Client: The target is a HEAT repeat protein from Streptomyces.

Target sequence: MRQAVALLRGRLAVEEHPVVLACVIRGPALQAAFADYAREIMRHAGHPHPEVRAAVAYAAEGATDPKDRELLQALITLARDPYTEVRQNAVATLAHLADWPPAVRTALRRALHDPDPTVVHDAACALGHRDPERPLPFRAEQILVRHFLAQSREGRYHSDAYRVIERWPVEHYWDVRDSLPE

Starting binder: MDEDDEANARAFLLLELMQHAIKKGETNAATFSPIDIAVIPLLRNDGVSPFLKASLRYLARRLRRRR

Modelled complex:
Amino acid sequence: MRQAVALLRGRLAVEEHPVVLACVIRGPALQAAFADYAREIMRHAGHPHPEVRAAVAYAAEGATDPKDRELLQALITLARDPYTEVRQNAVATLAHLADWPPAVRTALRRALHDPDPTVVHDAACALGHRDPERPLPFRAEQILVRHFLAQSREGRYHSDAYRVIERWPVEHYWDVRDSLPE
Amino acid sequence: MDEDDEANARAFLLLELMQHAIKKGETNAATFSPIDIAVIPLLRNDGVSPFLKASLRYLARRLRRRR
């Protein structure tokens, strides 16, 4: 473990090939030790290559300090990245933070309007569970119901979407379900 | 699959059939009566989730209304 982290850290400092740099950043050893190397990893958050930016957003899932304002601001910026995979990783990471300062909550609510349904789904699951007093946009609710139906058809009745939906008034669920094409 | 999973699968399938019938306007007595008979055992089954039971009751009430 320590030898692998040392090797990956050495490559992180000198690697110029964007695909290789992204692989170094995503490495499980660095992700597990993210708190020790956060500055070195987050230095690449503005990298011109989207694979590197997506790797940074993915690696930050190991972050547990909601008071690291530079880390949170970098993730919030990545949540608005032009490349879909970068936004997917950033929103998933923000959604899994133990605490949501106001800026993070705002970024997650913006993600409810993302053109990519995966980004919307992850934001909606998190906000619907942890901030239930504020309603979700209707399109986000439709996306949740679609995921619930897909999981239920596979015999899985305990999905993240289900945990949000089961709290809805039954009439509301059926209004959303009836609005889906098919 | 275990007994709870099977019961939930039956409830989910019945809900899809009921929703389809409501959407198509197929609420004649011959269609409606077998659905009602299938609902009762699921409502009494402790393995069926409360959400699915509430849905069964809700759609059963909608099926009684005219289209």

Consultant: Every structure and outcome here is a computed prediction, and none has been confirmed by experiment.

Client: What happens with alanine in place of the binder's Leu15?

Consultant: Leu15, in the first helix, rests against the target's Trp174. The edit is computed to be unfavorable. Alanine still touches that ring but probably covers less of it, and the binder's Lys23 loses its hydrogen bond to the backbone of target Leu180.

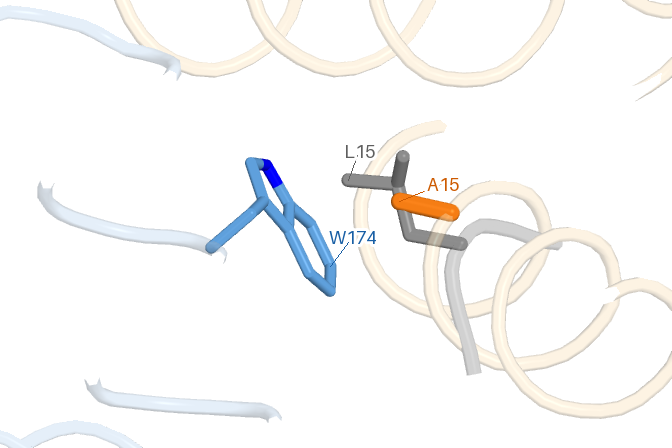
Alanine in place of Leu15 beside target Trp174, with the old side chain gray, the new one orange and target residues blue. Here and below, any dashes link polar atoms that lie close in one sampled model; the text follows the consensus of the predictions, so the two can differ.

Client: How about serine in place of Ala9, glycine in place of Gln19 and serine in place of Ala54?

Consultant: Ala9 grazes the target's Tyr157, Gln19 lies against its Trp174 and hydrogen-bonds to its Asp178, and Ala54 meets its Val170. Together the edits bring a large predicted loss, with no reliable placement of the binder. Glycine removes Gln19's side chain and may loosen the helix, but its share of the loss is unknown.

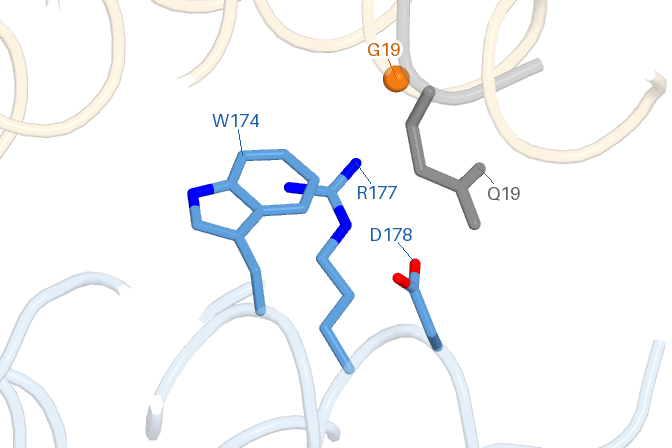
Glycine in place of Gln19, with target Trp174, Arg177 and Asp178.

Client: And threonine in place of Ala9, with arginine in place of both Lys23 and Lys24?

Consultant: Ala9 only brushes target Tyr157, Lys23 hydrogen-bonds to the target backbone at Leu180 and Glu182, and Lys24 has no lasting contact. This set is expected to help, and it becomes the working design. Thr9 and Arg24 engage the target no more than their predecessors. Arg23 bonds to the backbone of target Asp178 and Leu180, despite the like charge of target Arg177 nearby. No single edit can take the credit.

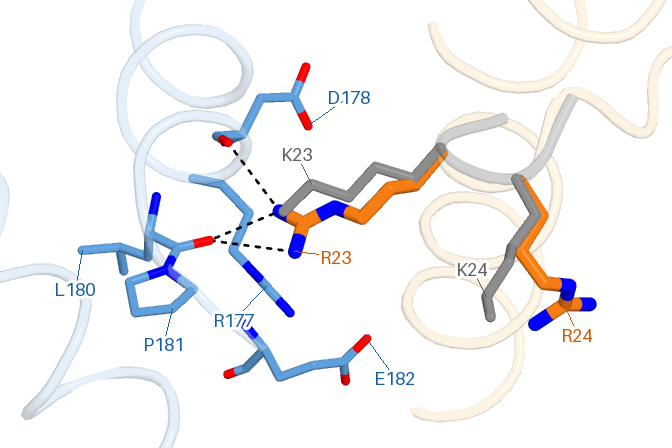
Arginine in place of Lys23 and Lys24, with target Arg177, Asp178, Leu180, Pro181 and Glu182.

Client: What about leucine in place of Glu16, phenylalanine in place of Arg23 and arginine in place of Ala54?

Consultant: Glu16 forms salt bridges with target Arg153 and Arg177, Arg23 holds the target backbone, and Ala54 sits against target Val170. The candidate is computed to be strongly unfavorable, and its docking is uncertain. Leucine and phenylalanine cannot replace those polar bonds, and arginine may crowd the valine, so there are several possible causes.

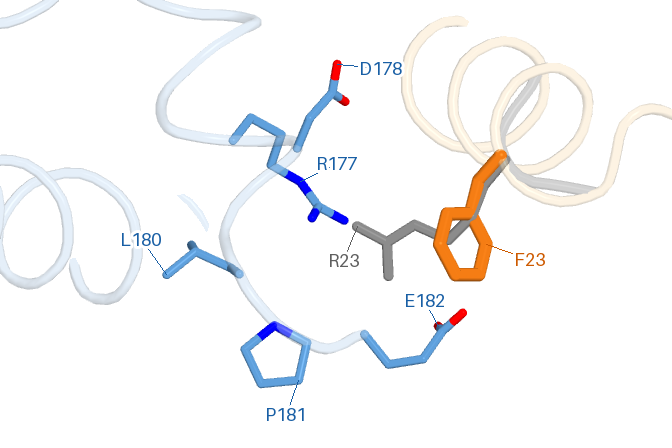
Phenylalanine in place of Arg23, drawn on the working design's pose, with target Arg177, Asp178 and Leu180 to Glu182.

Client: Suppose we put aspartate in place of Leu15, arginine in place of Glu16 and asparagine in place of Arg23?

Consultant: Leu15 covers target Trp174, Glu16 pairs with target Arg153 and Arg177, and Arg23 reaches the target backbone. These edits are expected to hurt badly, leaving no dependable model of the complex. Plausibly, Arg16 repels the target's arginines, Asp15 puts charge on a greasy surface, and Asn23 falls short, though the effects cannot be separated.

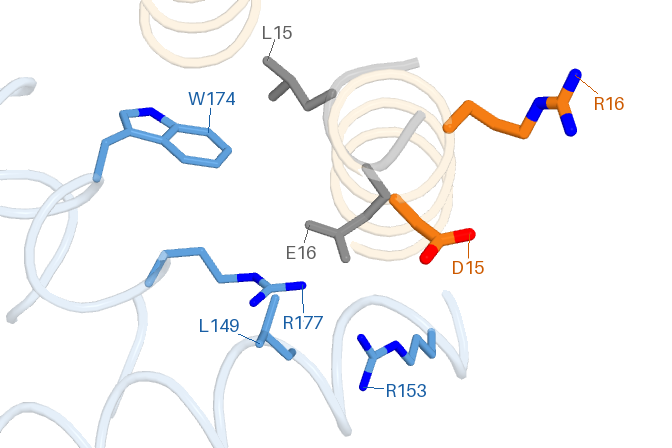
Arginine in place of Glu16 and aspartate in place of Leu15, drawn on the working design's pose, with target Leu149, Arg153, Trp174 and Arg177.

Client: How does the binder fare with phenylalanine in place of both Leu15 and Arg23, plus valine in place of Leu59?

Consultant: Leu15 and Leu59 meet target Trp174 from the first and third helices, while Arg23 bonds to the backbone of target Asp178 and Leu180. The result is a large predicted loss, with no convincing bound arrangement. Both leucine replacements are hydrophobic, but their shapes may fit the tryptophan poorly. Losing Arg23's hydrogen bonds could also contribute.

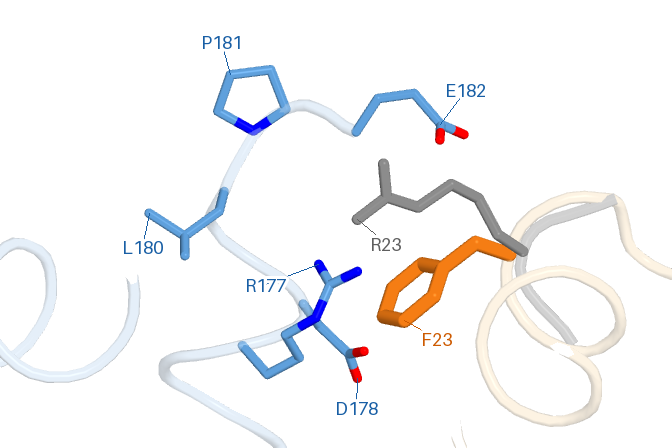
Phenylalanine in place of Arg23, drawn on the working design's pose, with target Arg177, Asp178 and Leu180 to Glu182.

Client: What comes of valine in place of Asn8, histidine in place of Phe12 and serine in place of Phe51?

Consultant: Asn8 leans on target Tyr157, and Phe12 lies along the target helix carrying Leu149, Ser152 and Arg153. Phe51 nestles among the target's Tyr162, Ile165, Glu166 and Tyr173. The combination is computed to be very unfavorable, and the binder's position becomes unclear. Making both phenylalanines smaller and more polar probably strips away much of the buried hydrophobic surface.

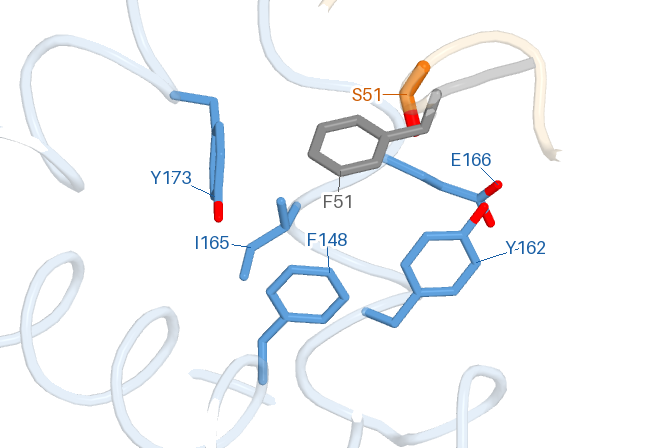
Serine in place of Phe51, drawn on the working design's pose, with target Phe148, Tyr162, Ile165, Glu166 and Tyr173.

Client: What does phenylalanine in place of Leu52 do?

Consultant: Leu52, in the third helix, makes no consistent contact with the target. This edit gives a predicted gain and joins the working design. Phe52 reaches target Phe148 and Tyr157. Its larger, flat side chain seems to span a gap that leucine leaves, extending the aromatic packing.

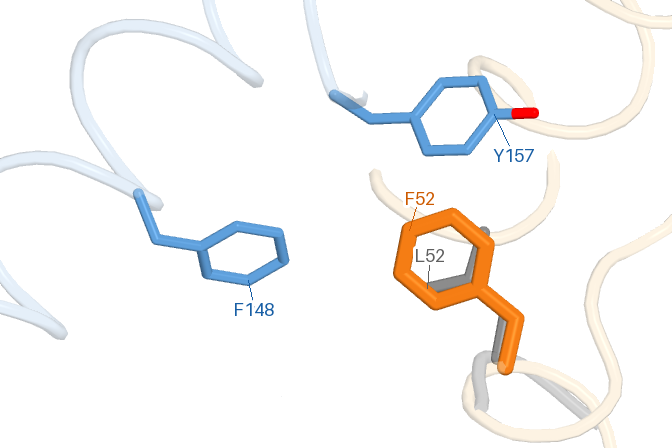
Phenylalanine in place of Leu52, with target Phe148 and Tyr157.

Client: And valine in place of Leu15?

Consultant: Leu15 still lies on target Trp174. Valine there is expected to hurt. It keeps touching the ring, but the binder's Gln19 loses its hydrogen bond to target Asp178. As with alanine, a shorter side chain may shift how this helix sits, disturbing polar contacts farther along.

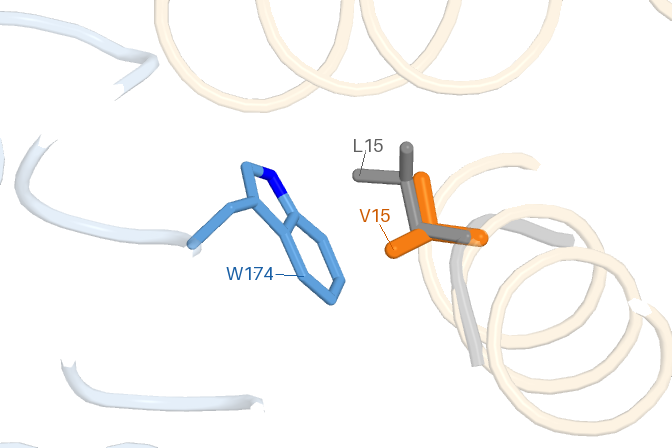
Valine in place of Leu15, with target Trp174.

Client: What about aspartate in place of Ser33?

Consultant: Ser33 belongs to the second helix and has no stable contact with the target. The edit is computed to be favorable, so the working design takes it on. Asp33 makes no stable contact either, so the interface does not explain the gain. An effect on the binder's own fold or charge is only a guess.

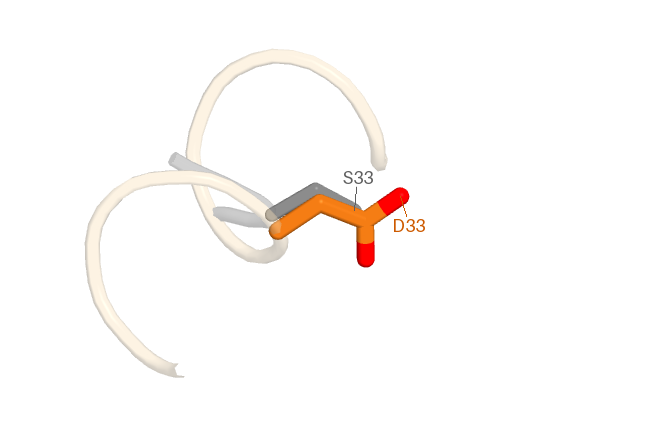
Aspartate in place of Ser33, with no target residue near enough to be drawn.

Client: How does serine in place of Ala54 fare on its own?

Consultant: Ala54 touches target Val170. The prediction is essentially unchanged, and the working design keeps alanine. Serine makes the same contact, apparently being small enough to fit. This suggests that the earlier large loss involving Ser54 owes more to the accompanying edits.

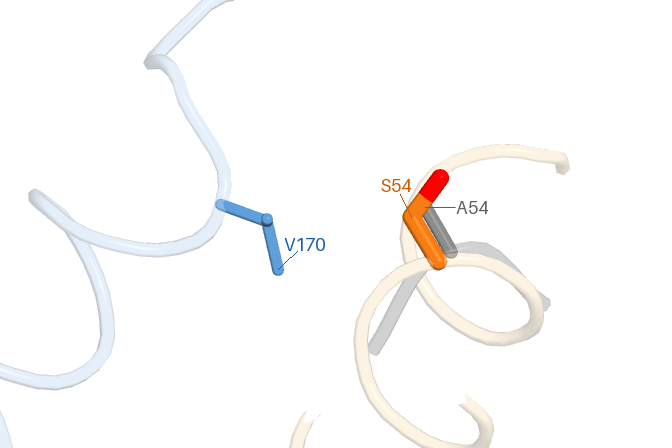
Serine in place of Ala54, with target Val170.

Client: What if we put leucine in place of Phe51?

Consultant: Phe51 sits among target Tyr162, Ile165, Glu166 and Tyr173. Here there is a predicted loss. Leucine keeps the tyrosines and picks up target Phe148, but lets go of Ile165 and Glu166. Elsewhere on the binder, Phe12 leaves Phe148, Thr9 gains hydrogen bonds to target Tyr157, and Arg23 moves away from target Arg177. Those new bonds do not compensate, probably because the pocket needs a full ring to fill it.

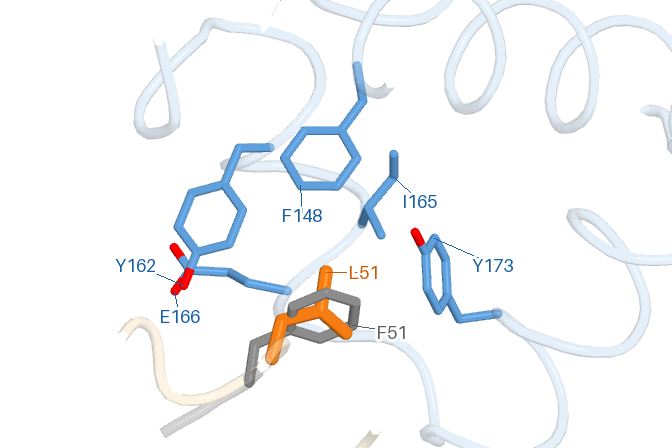
Leucine in place of Phe51, with target Phe148, Tyr162, Ile165, Glu166 and Tyr173.

Client: And serine in place of Arg23?

Consultant: Arg23 hydrogen-bonds to the backbone of target Asp178 and Leu180, close to target Arg177. This edit is computed to be unfavorable. Serine holds no steady contact, and the binder's Gln19 switches its hydrogen bond from Asp178 to Arg177. Reaching that backbone seems to matter more than relieving the nearby like charge.

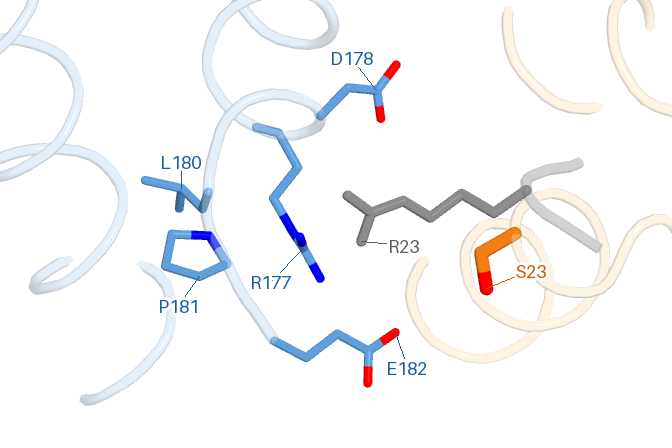
Serine in place of Arg23, with target Arg177, Asp178, Leu180, Pro181 and Glu182.

Client: What about lysine in place of Arg23?

Consultant: The same bonds to the target backbone are at stake. The edit is predicted to be about neutral, and Arg23 stays. Lysine also bonds to target Asp178 and Leu180, without the close approach to Arg177. Either long, positive side chain appears to serve, which casts doubt on Arg23 as the source of the earlier gain with Thr9 and Arg24.

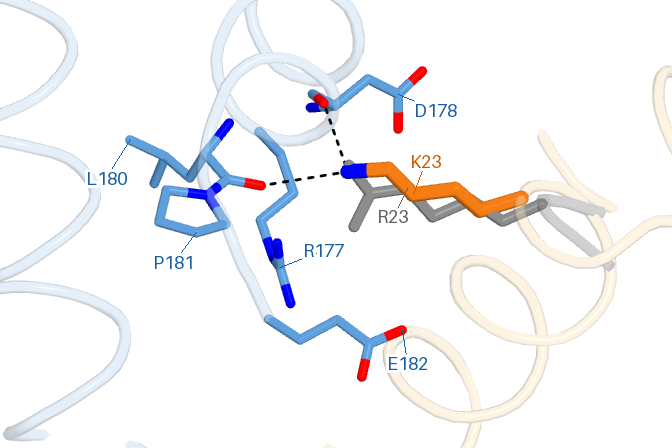
Lysine in place of Arg23, with target Arg177, Asp178, Leu180, Pro181 and Glu182.

Client: How about alanine in place of both Leu15 and Val39, with serine in place of Ala54?

Consultant: Leu15 contacts target Trp174, Val39 in the second helix has no regular partner on the target, and Ala54 contacts target Val170. The computed outcome is much the same as for the working design, which stays as it is. Ala15 and Ser54 keep those contacts, Ala39 adds none, and the binder's His20 gains a hydrogen bond to target Glu182. That bond might offset the smaller side chain, or other differences might. Either way, the cost of Ala15 seems to depend on the surrounding sequence.

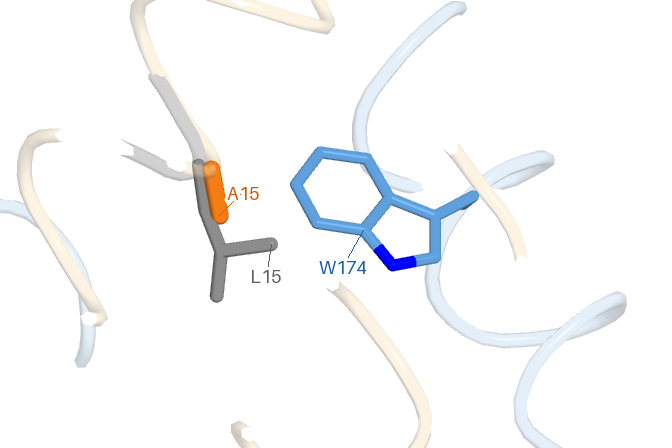
Alanine in place of Leu15, with target Trp174.

Client: What happens with lysine in place of Phe12, leucine in place of Phe52 and asparagine in place of Ser55?

Consultant: Phe12 lies against target Phe148, Leu149, Ser152 and Arg153, and Phe52 against target Phe148 and Tyr157. Ser55 both touches and hydrogen-bonds to target Trp174. The edits are expected to hurt greatly, and no trustworthy complex emerges. Lysine would bring positive charge beside Arg153 while aromatic packing disappears, and asparagine may crowd the tryptophan. Any of these could contribute.

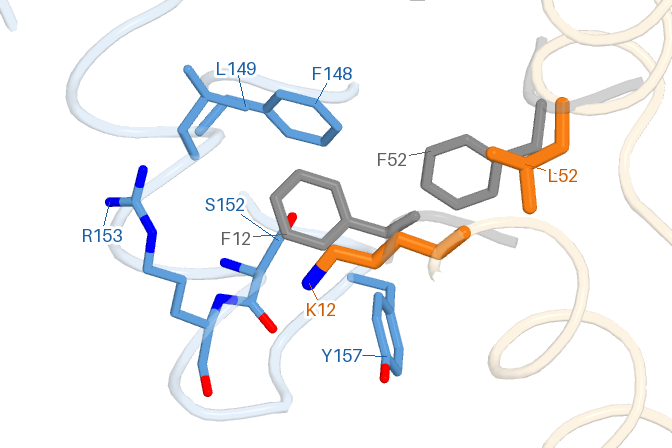
Lysine in place of Phe12 and leucine in place of Phe52, drawn on the working design's pose, with target Phe148, Leu149, Ser152, Arg153 and Tyr157.

Client: And leucine in place of Phe52 alone?

Consultant: Phe52 rests on target Phe148 and Tyr157. Going back to leucine is a predicted loss. Those contacts vanish, which supports the inference that the ring's reach is what helps here.

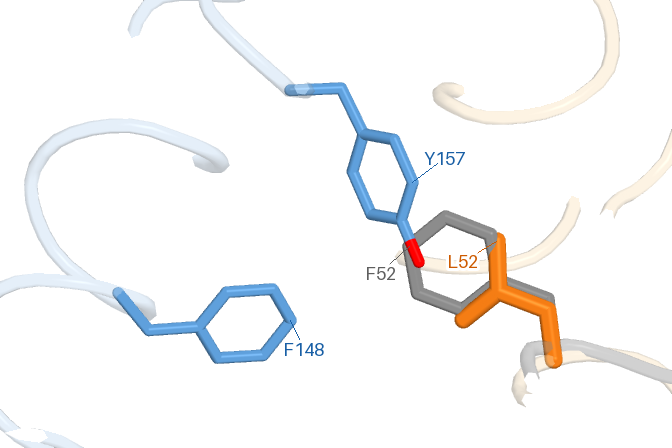
Leucine in place of Phe52, with target Phe148 and Tyr157.

Client: Which design comes out best overall?

Consultant: The working design carrying Thr9, Arg23, Arg24, Asp33 and Phe52. It shows a large predicted gain over the start, and its interface is modelled with confidence.

Final binder: MDEDDEANTRAFLLLELMQHAIRRGETNAATFDPIDIAVIPLLRNDGVSPFFKASLRYLARRLRRRR

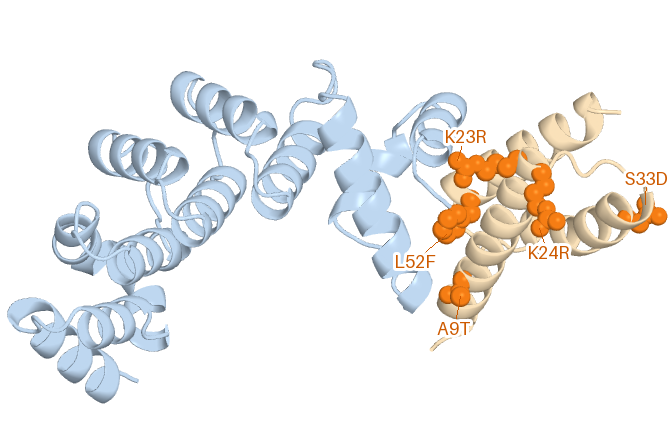
The whole final complex, with the target pale blue, the binder pale orange and side chains that differ from the start as orange spheres.

Client: So what does this target want from a binder?

Consultant: The predictions favor aromatic rings at binder positions 51 and 52, one filling the pocket by target Tyr162, Ile165 and Tyr173, the other reaching target Phe148 and Tyr157. Phe12 adjoins that patch, though it is only ever replaced alongside other residues.

Target Trp174 is the other hub, surrounded by the binder's Leu15, Gln19, Ser55, Tyr58 and Leu59. Leucine is the safest choice seen at 15, and a small alanine or serine suits 54, against target Val170.

Among the polar contacts, the predictions favor arginine or lysine at 23 to reach the target backbone. The modelled interface also pairs binder Glu16 with target Arg153 and Arg177, and binder Arg62 with target Asp178, though neither is examined alone. Aspartate at 33 is favored for reasons the contacts leave open.

The predictions argue against leucine at 51 or 52, a short side chain at 23, and shrinking Leu15 by itself. With less certainty about individual causes, they also discourage combinations that remove the salt bridges at 16 or put charge into the hydrophobic contacts at 12 and 15.